Designing a minibinder against a Sphingobium PqqD family chaperone

The surface covered by this binder spanned several beta strands of the target, the loops beside them and one face of a neighbouring helix. It offered an exposed strand edge and hydrophobic patches bordered by charged side chains. The target was an HPr-rel-A system PqqD family peptide chaperone from an unclassified Sphingobium.

Target sequence: MTVPTRYRAAPATDLIVRALDDITLIYHRPSSQTHMVASPVPEILDALRTTPLTAPLPEREGPGVGSERSEPPAHATQTPAQILTTLSTHFDLGDPATARPVIAAHLEEMVALGLIHRA

Starting minibinder, 86 residues: SEEEIKKLKKIVTKFLKRYFKEQTKKASDDKKLASLISLSDEELFEIFKEFFKEIADKDDEDELSEEEIEELAKKALKAFLSLFED

A model of the two together, with the target as the first chain:
């Protein structure tokens, strides 16, 4: 039986994210590498780290954990299908059947670089 | 100085945005995923060296020695990496 691959963001202490207009810089502390990324990579990472907010005033960086409401923990681990659904609220990705292999390829590249992990 | 470091950050940031666009254009022409470029500190240093060589050639200034270019590239790398400090 094959269970869909699930992904989680790398620990918050591993990554430093800096947005620069149309690109994003991600520094990966364990490897001392700088990643220059464009969409959909920052949005994938954001989907795995937290729920997007319209006008956040950040109190802390990293995963928020506390007394939880009944809401599912959408940011714990996610499948490619769940990630694609989240991205579709922000982008017109066109035909889902076409978009899914592209997103899956990005996810595996991000795993190879340590930006996210298979769960 | 703080002001000089701020200016150097802006210069290297603008250069890296241009570098990213040039590299992703090449990858798009090759039908590869062009949304991510990964660079070590050593690779960034070499890219900054090439950037300062290009500037020196265009400015009609006295030629910079290899040692001077390496020093500028070290300063640029340090200034760039300081973007990740809080």
């Amino acid at each position: 039986m094959t269970v869909p691959t699930r992904y989680r963001a790398a620990p918050a202490t591993d990554l430093i994210v800096r947005a620069l207009d149309d690109i994003t810089l991600i520094y990966h502390r364990p490897s001392s590498q700088t990643h220059m990324v464009a969409s959909p990579v920052p949005e994938i990472l954001d989907a795995l780290r937290t729920t997007p907010l319209t006008a956040p005033l950040p109190e802390r960086e990293g995963p928020g954990v506390g007394s939880e409401r009944s809401e599912p923990p959408a940011h714990a681990t996610q499948t490619p299908a769940q990630i694609l659904t989240t991205l579709s609220t922000h982008f017109d990705l066109g035909d889902p059947a076409t978009a899914r292999p592209v997103i899956a390829a990005h996810l595996e590249e991000m795993v190879a670089l340590g930006l996210i992990h298979r769960a | 100085s703080e002001e000089e470091i701020k200016k150097l950050k802006k210069i290297v940031t603008k250069f890296l945005k241009r570098y990213f666009k040039e590299q992703t254009k090449k990858a798009s022409d090759d039908k590869k995923l062009a949304s991510l470029i990964s660079l070590s500190d050593e690779e960034l240093f070499e890219i900054f060296k090439e950037f300062f060589k290009e500037i020196a050639d265009k400015d009609d200034e006295d030629e910079l020695s290899e040692e001077e270019i390496e020093e500028l590239a070290k300063k640029a790398l340090k200034a760039f990496l300081s973007l990740f400090e809080d």

A short binder strand, Leu36 to Leu39, paired with the target's backbone at Thr34 and Met36. The binder's first helix lay across target Leu20, Ile23 and Met36, while its third helix reached the patch around target Leu25 and Tyr27. Each trial made replacements in the current lead, the best design up to that point. All structures and binding effects described here were predicted by computer, and none was measured in a laboratory.

Trial 1 combined Leu39→Ile in the binder's strand with Leu81→Pro in its third helix. Predicted affinity was far lower. Ile39 kept the backbone hydrogen bond to target Thr34 and added contact with target Met36, while position 81 lost only glancing contacts. Proline may have distorted the helix, and nearby binder Phe84 did lose contact with target Thr34, but the two replacements were not separated.

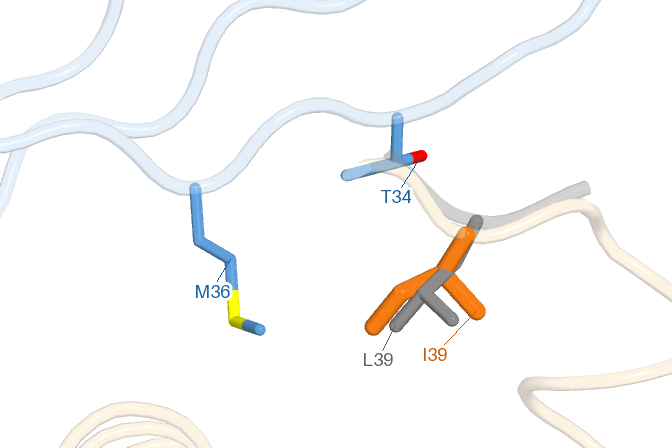
Leu39→Ile, with the old side chain in gray, the new one in orange, and target Thr34 and Met36 in blue. Dashes in these pictures mark polar contacts in a single prediction; the discussion ignores those that don't recur across predictions.

Trial 2 made Leu36→His in the strand and Asp86→Glu at the binder's tail, leaving predicted affinity about the same. Histidine gave up leucine's contacts with target Val37 and Val41 but hydrogen-bonded to target Glu109. The tail lost its salt bridge to target Arg18. The new polar bond may have offset the losses.

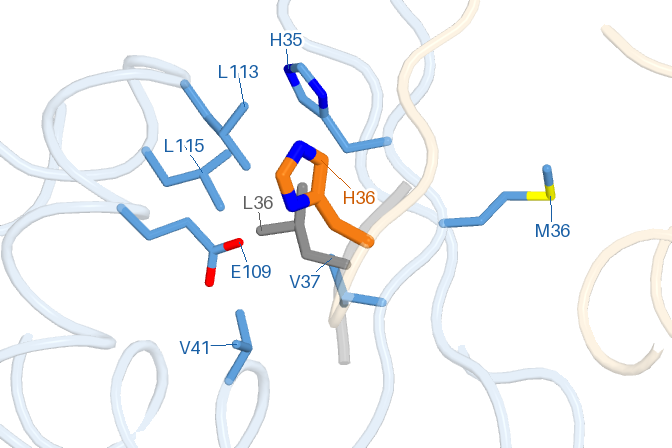
Leu36→His among target Val37, Val41, Glu109 and Leu113.

In trial 3, Lys17→Arg in the first helix performed on a par with the current lead in silico. Arginine kept the salt bridge to target Asp21 and added one to target Asp22, but left target Leu20. Exposed salt bridges compete with water, which may explain why the addition brought no gain.

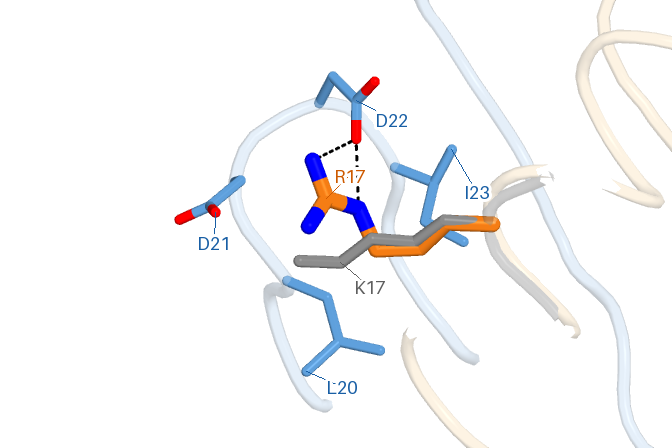
Lys17→Arg beside target Leu20, Asp21, Asp22 and Ile23.

Trial 4 paired Tyr19→Phe in the first helix with Leu33→Ile in the loop before the strand. Predicted affinity was essentially unchanged. The ring at 19 met target Met36 with or without its hydroxyl, and Ile33 stayed against target His106 while trading target Ala105 for Val102.

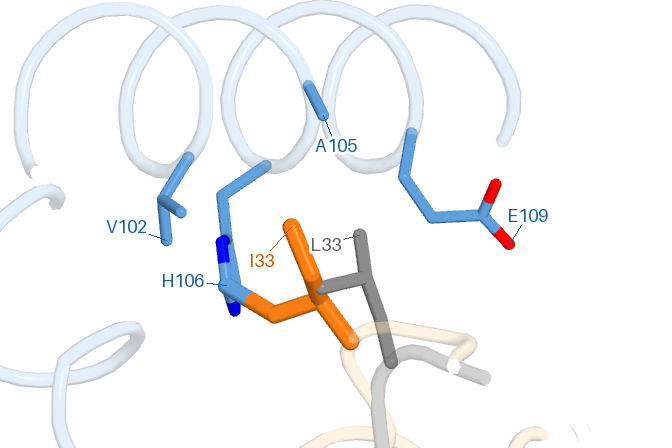
Leu33→Ile near target Val102, Ala105 and His106.

With Lys21→Ala in the first helix and Ser38→Gly in the strand, trial 5 underperformed badly in silico. Alanine lost the salt bridge to target Asp22, and glycine lost serine's hydrogen bond to target His35. Binder Ser35 also lost its bonds to target Ala38 and His106. Flexible glycine may have loosened the strand, although the missing charge could have contributed.

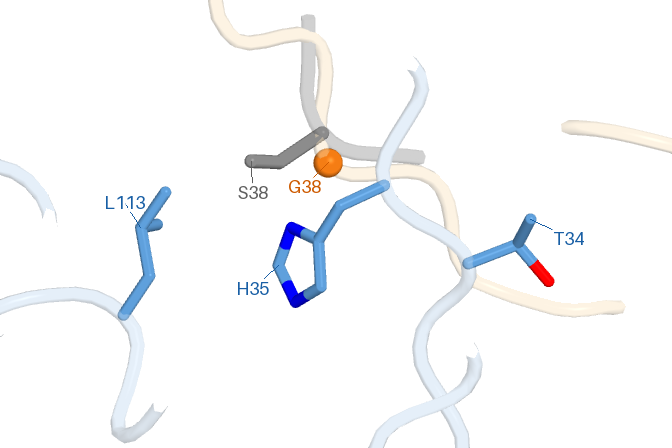
Ser38→Gly with target Thr34, His35 and Leu113.

Trial 6 tried Phe84→Trp in the third helix, and predicted affinity was lower. Phenylalanine had nestled among target Ile16, Arg18, Leu25, Tyr27 and Thr34. Tryptophan kept all of these except Thr34, suggesting that the larger ring fitted the patch less well.

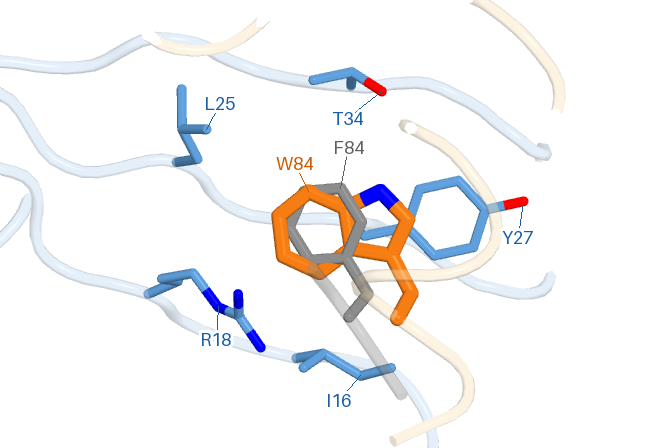
Phe84→Trp against target Ile16, Arg18, Leu25, Tyr27 and Thr34.

Trial 7 put Phe80→Leu and Leu83→Ile into the same helix, with no clear change in predicted affinity. Leu80 only grazed target Leu25 and Thr34, where the ring had rested. Ile83 kept its backbone bond to target Arg18 and also leaned against that residue, while binder Phe84 gained contacts with target Arg18 and Ile26, possibly in compensation.

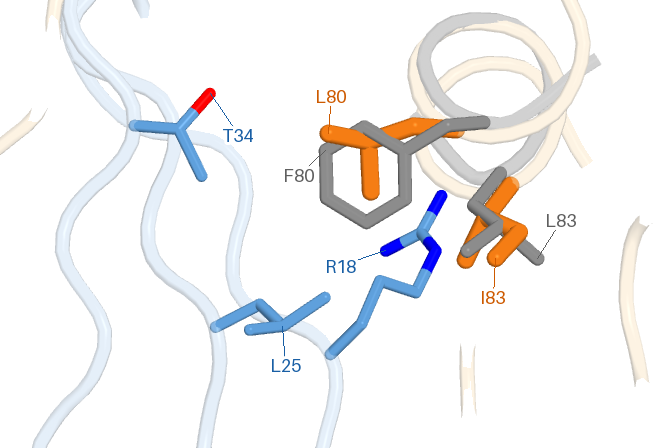
Phe80→Leu and Leu83→Ile with target Arg18, Leu25 and Thr34.

Trial 8 repeated Phe80→Leu alongside Lys7→Arg in the first helix, and roughly matched the current lead in silico. Neither residue at 7 made lasting contact with the target, and Leu80 merely brushed target Leu25. Binder Ser38 gained contact with target Leu113. Taken with trial 7, this suggested that the ring at 80 was dispensable.

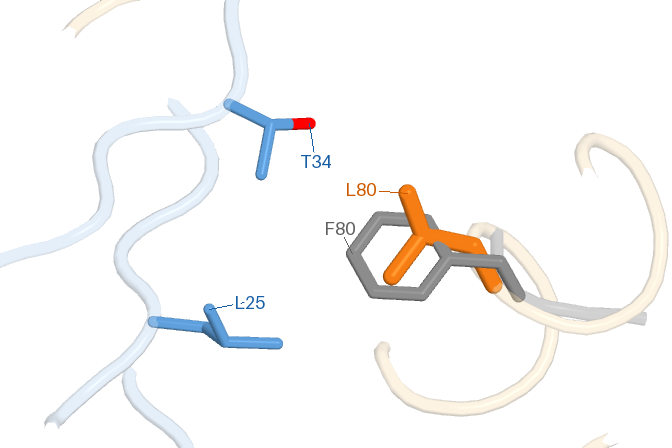
Phe80→Leu next to target Leu25 and Thr34.

Thr13→Leu in the first helix and Glu85→Tyr in the tail made up trial 9. Predicted affinity held about level. Leucine lay against target Leu20 as threonine had, and position 85 swapped a faint contact with target Arg18 for one with target Tyr27. The added bulk apparently found little new surface.

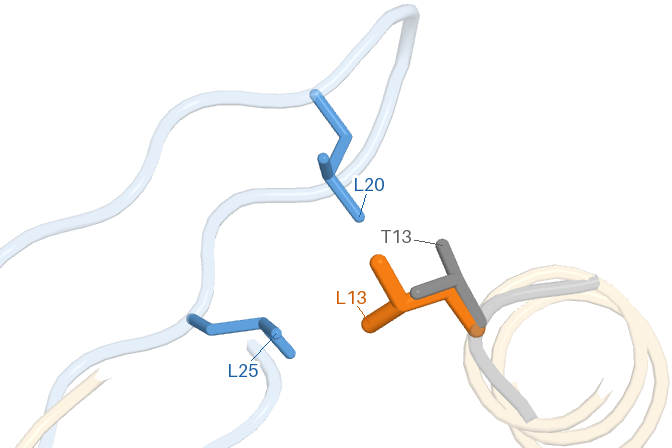
Thr13→Leu near target Leu20 and Leu25.

Trial 10 introduced Leu36→Ile in the strand and outperformed the starting design in silico. Isoleucine retained the contacts with target Val37, Val41 and Leu113 and also reached target Glu109. Elsewhere, binder Phe84 gained a backbone hydrogen bond to target Arg18. Isoleucine branches close to the backbone and favors strands, so it plausibly steadied this segment while fitting the hydrophobic site. This design became the current lead.

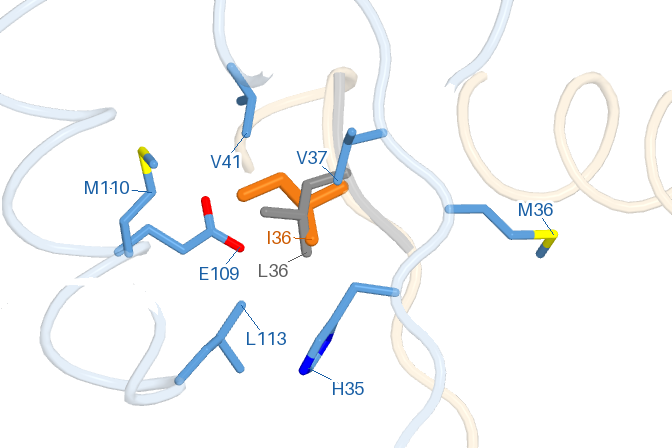
Leu36→Ile among target Val37, Val41, Glu109 and Leu113.

Trial 11 added Leu83→Glu in the third helix, and predicted affinity came out lower. The backbone bond from 83 to target Arg18 survived, but the one from binder Phe84 disappeared, and glutamate formed no salt bridge with the arginine. A charge without a partner may have unsettled the end of the helix.

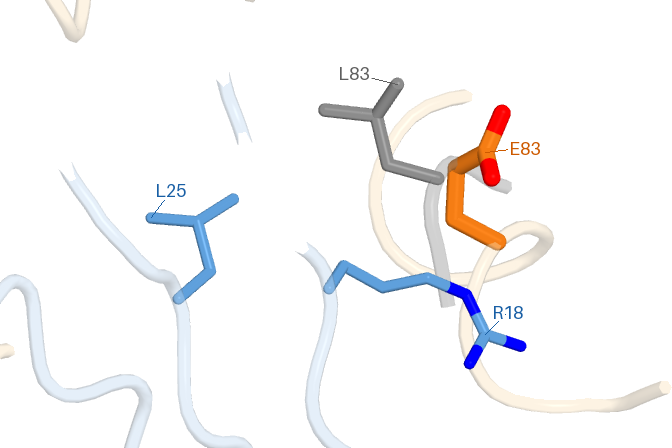
Leu83→Glu beside target Arg18 and Leu25.

In trial 12, Phe20→Met in the first helix joined Ser38→Gly, giving much lower predicted affinity. Methionine preserved the ring's contacts with target Ile23, Met36, Val37 and Ala38, whereas glycine again lost the hydrogen bond to target His35. The parallel with trial 5 cast suspicion on glycine, though neither trial isolated it.

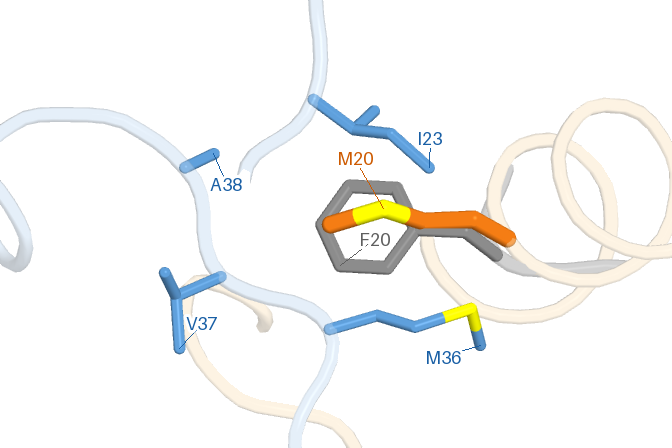
Phe20→Met over target Ile23, Met36, Val37 and Ala38.

Phe84→Lys, alone in trial 13, underperformed by a wide margin in silico. Lysine still reached target Ile16 and Tyr27 but lost target Arg18, Leu25 and Thr34. A slender, charged chain was probably a poor substitute for a flat ring on this largely hydrophobic patch.

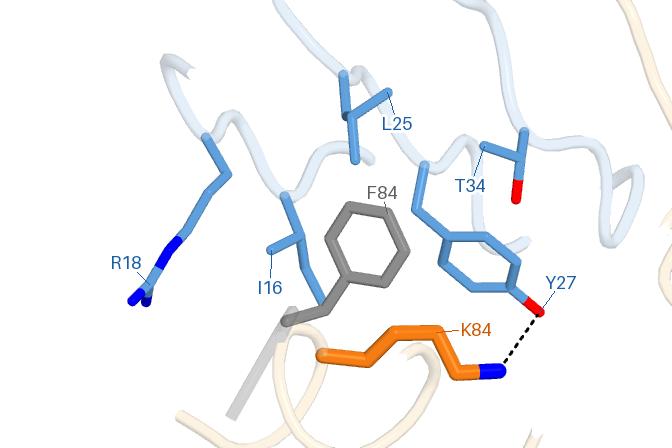
Phe84→Lys with target Ile16, Arg18, Leu25, Tyr27 and Thr34.

Trial 14 combined Ile37→Leu in the strand with Leu83→Ala in the third helix. Predicted affinity was far lower. Position 37 nevertheless kept its backbone bond and side-chain contact with target Met36, and 83 kept its bond to target Arg18. Only the contact between binder Tyr19 and target Met36 vanished, so the contacts did not explain a drop this large.

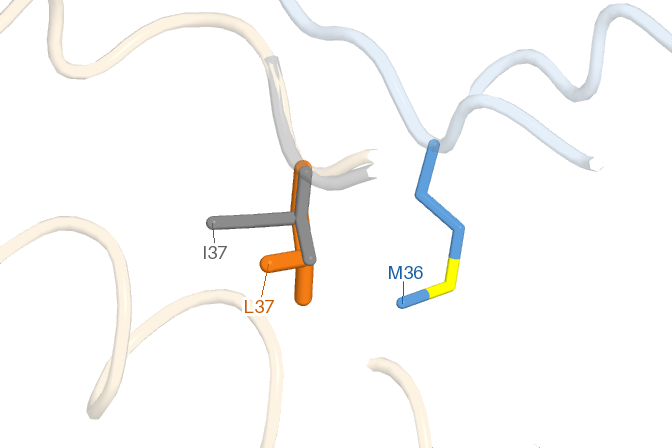
Ile37→Leu next to target Met36.

Trial 15 placed Thr13→Ala and Thr24→Arg in the first helix, and predicted affinity was higher. Alanine still touched target Leu20. Arginine just skimmed target Ala38 from a position that had made no lasting contact, and binder Phe84 lost its backbone bond to target Arg18. These shifts offered no clear explanation, and neither replacement could be credited alone. Both were carried forward with Ile36 in the current lead.

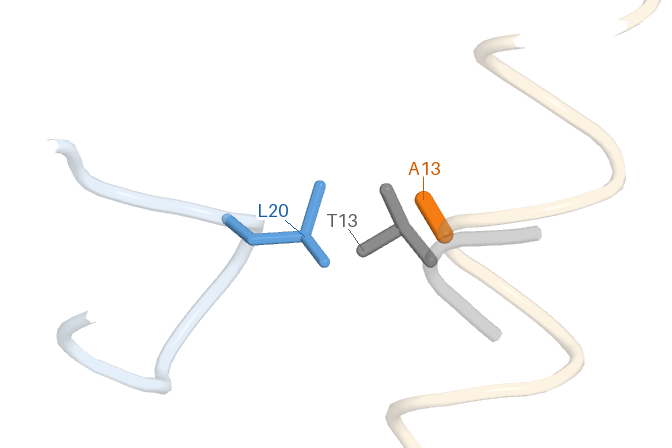
Thr13→Ala next to target Leu20.

Lys17→Pro in the first helix and Ser35→Thr just before the strand formed trial 16, which underperformed in silico. Proline kept contact with target Asp21 and added target Leu20 and Ile23, but may have strained the helix. Threonine held the backbone bond to target Ala38 and rested against target Val41 and His106, yet lost serine's hydrogen bonds to target Ser39 and His106.

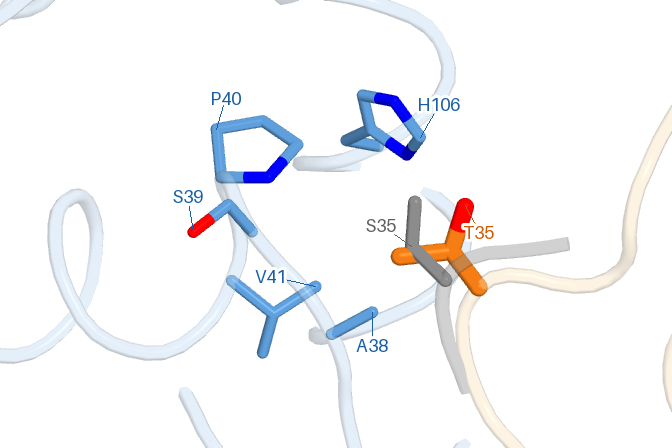
Ser35→Thr among target Ala38, Ser39, Val41 and His106.

Trial 17 coupled Ser35→Thr with Asp86→Gln and had lower predicted affinity. Here threonine lost the bonds to target Ala38, Ser39 and His106 alike. At the tail, neutral glutamine made a backbone hydrogen bond to target Arg18 in place of the salt bridge. Either loss could have mattered.

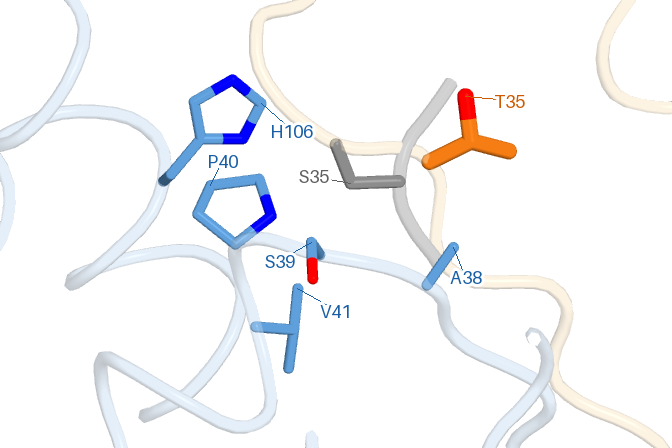
Ser35→Thr near target Ala38, Ser39, Pro40 and His106.

In trial 18, Lys21→Arg and Leu33→Gly together underperformed the current lead in silico. In this design, neither lysine nor arginine at 21 engaged the target consistently. Glycine removed the loop's contacts with target Ala105 and His106 and probably made it more mobile, so it was the likelier cause.

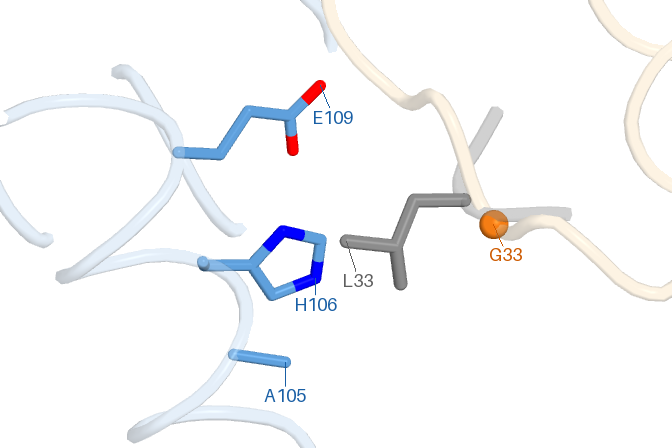
Leu33→Gly with target Ala105, His106 and Glu109.

Trial 19 tested Ser35→Thr by itself, and predicted affinity was lower. The hydrogen bonds to target Ala38, Ser39 and His106 gave way to faint contacts, and binder Leu33 lost touch with target Ala105. This replacement was therefore enough to cause a predicted loss, perhaps because its extra methyl group disturbed the geometry those bonds required.

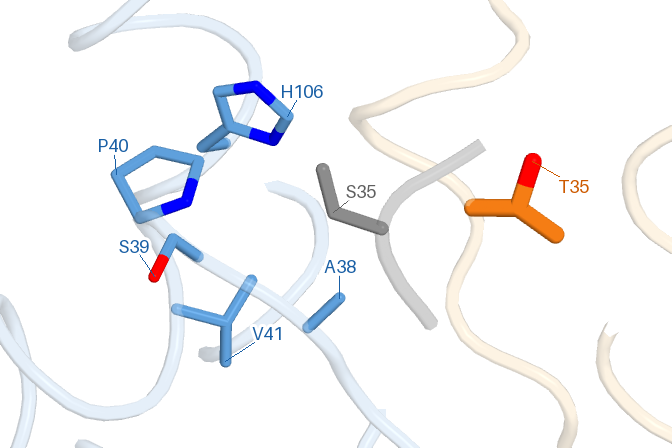
Ser35→Thr with target Ala38, Ser39, Pro40, Val41 and His106.

The best design overall came from trial 15 and carried Thr13→Ala, Thr24→Arg and Leu36→Ile. Its predicted affinity was far higher than that of the starting design, and its interface was modelled with confidence.

Final sequence: SEEEIKKLKKIVAKFLKRYFKEQRKKASDDKKLASIISLSDEELFEIFKEFFKEIADKDDEDELSEEEIEELAKKALKAFLSLFED

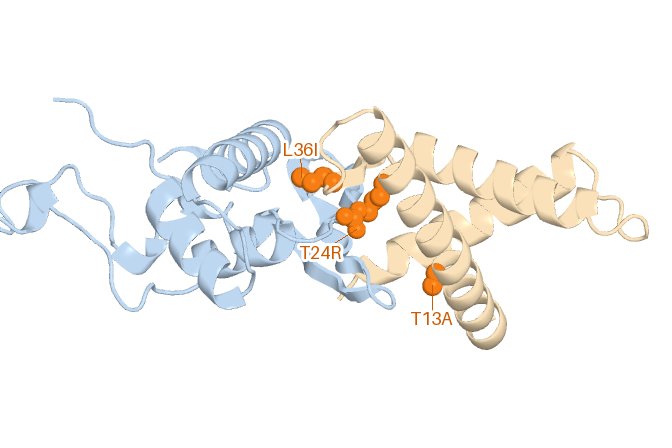
The final complex, with the target in pale blue, the binder in pale orange, and binder Ala13, Arg24 and Ile36 as orange spheres.

The predictions favored a binder whose short strand paired with the target's backbone at Thr34 and Met36. Along that strand, the preferred arrangement had isoleucine at 36 against target Val37, Val41 and Leu113, and serine at 38 bonding to target His35, with binder Ile37 and Leu39 retained. The preceding loop did best with a small hydrogen-bonding serine at 35 and a hydrophobic leucine or isoleucine at 33 against the target's helix.

On the flanks, the predictions favored phenylalanine at binder position 84 over both a larger ring and a charged chain. Binder Leu16, Tyr19 and Phe20 covered target Met36, and binder Ala13 and Arg24 helped as a pair. Position 80 accepted phenylalanine or leucine, and 83 accepted leucine or isoleucine, while an extra salt bridge from 17 brought no predicted benefit.

The clearest binder replacements to avoid were threonine at 35, glutamate at 83, and tryptophan or lysine at 84, since each lowered predicted affinity alone. Glycine at 33 or 38, proline within the helices, and Ile37→Leu with Leu83→Ala were also disfavored, although that evidence came only from paired replacements.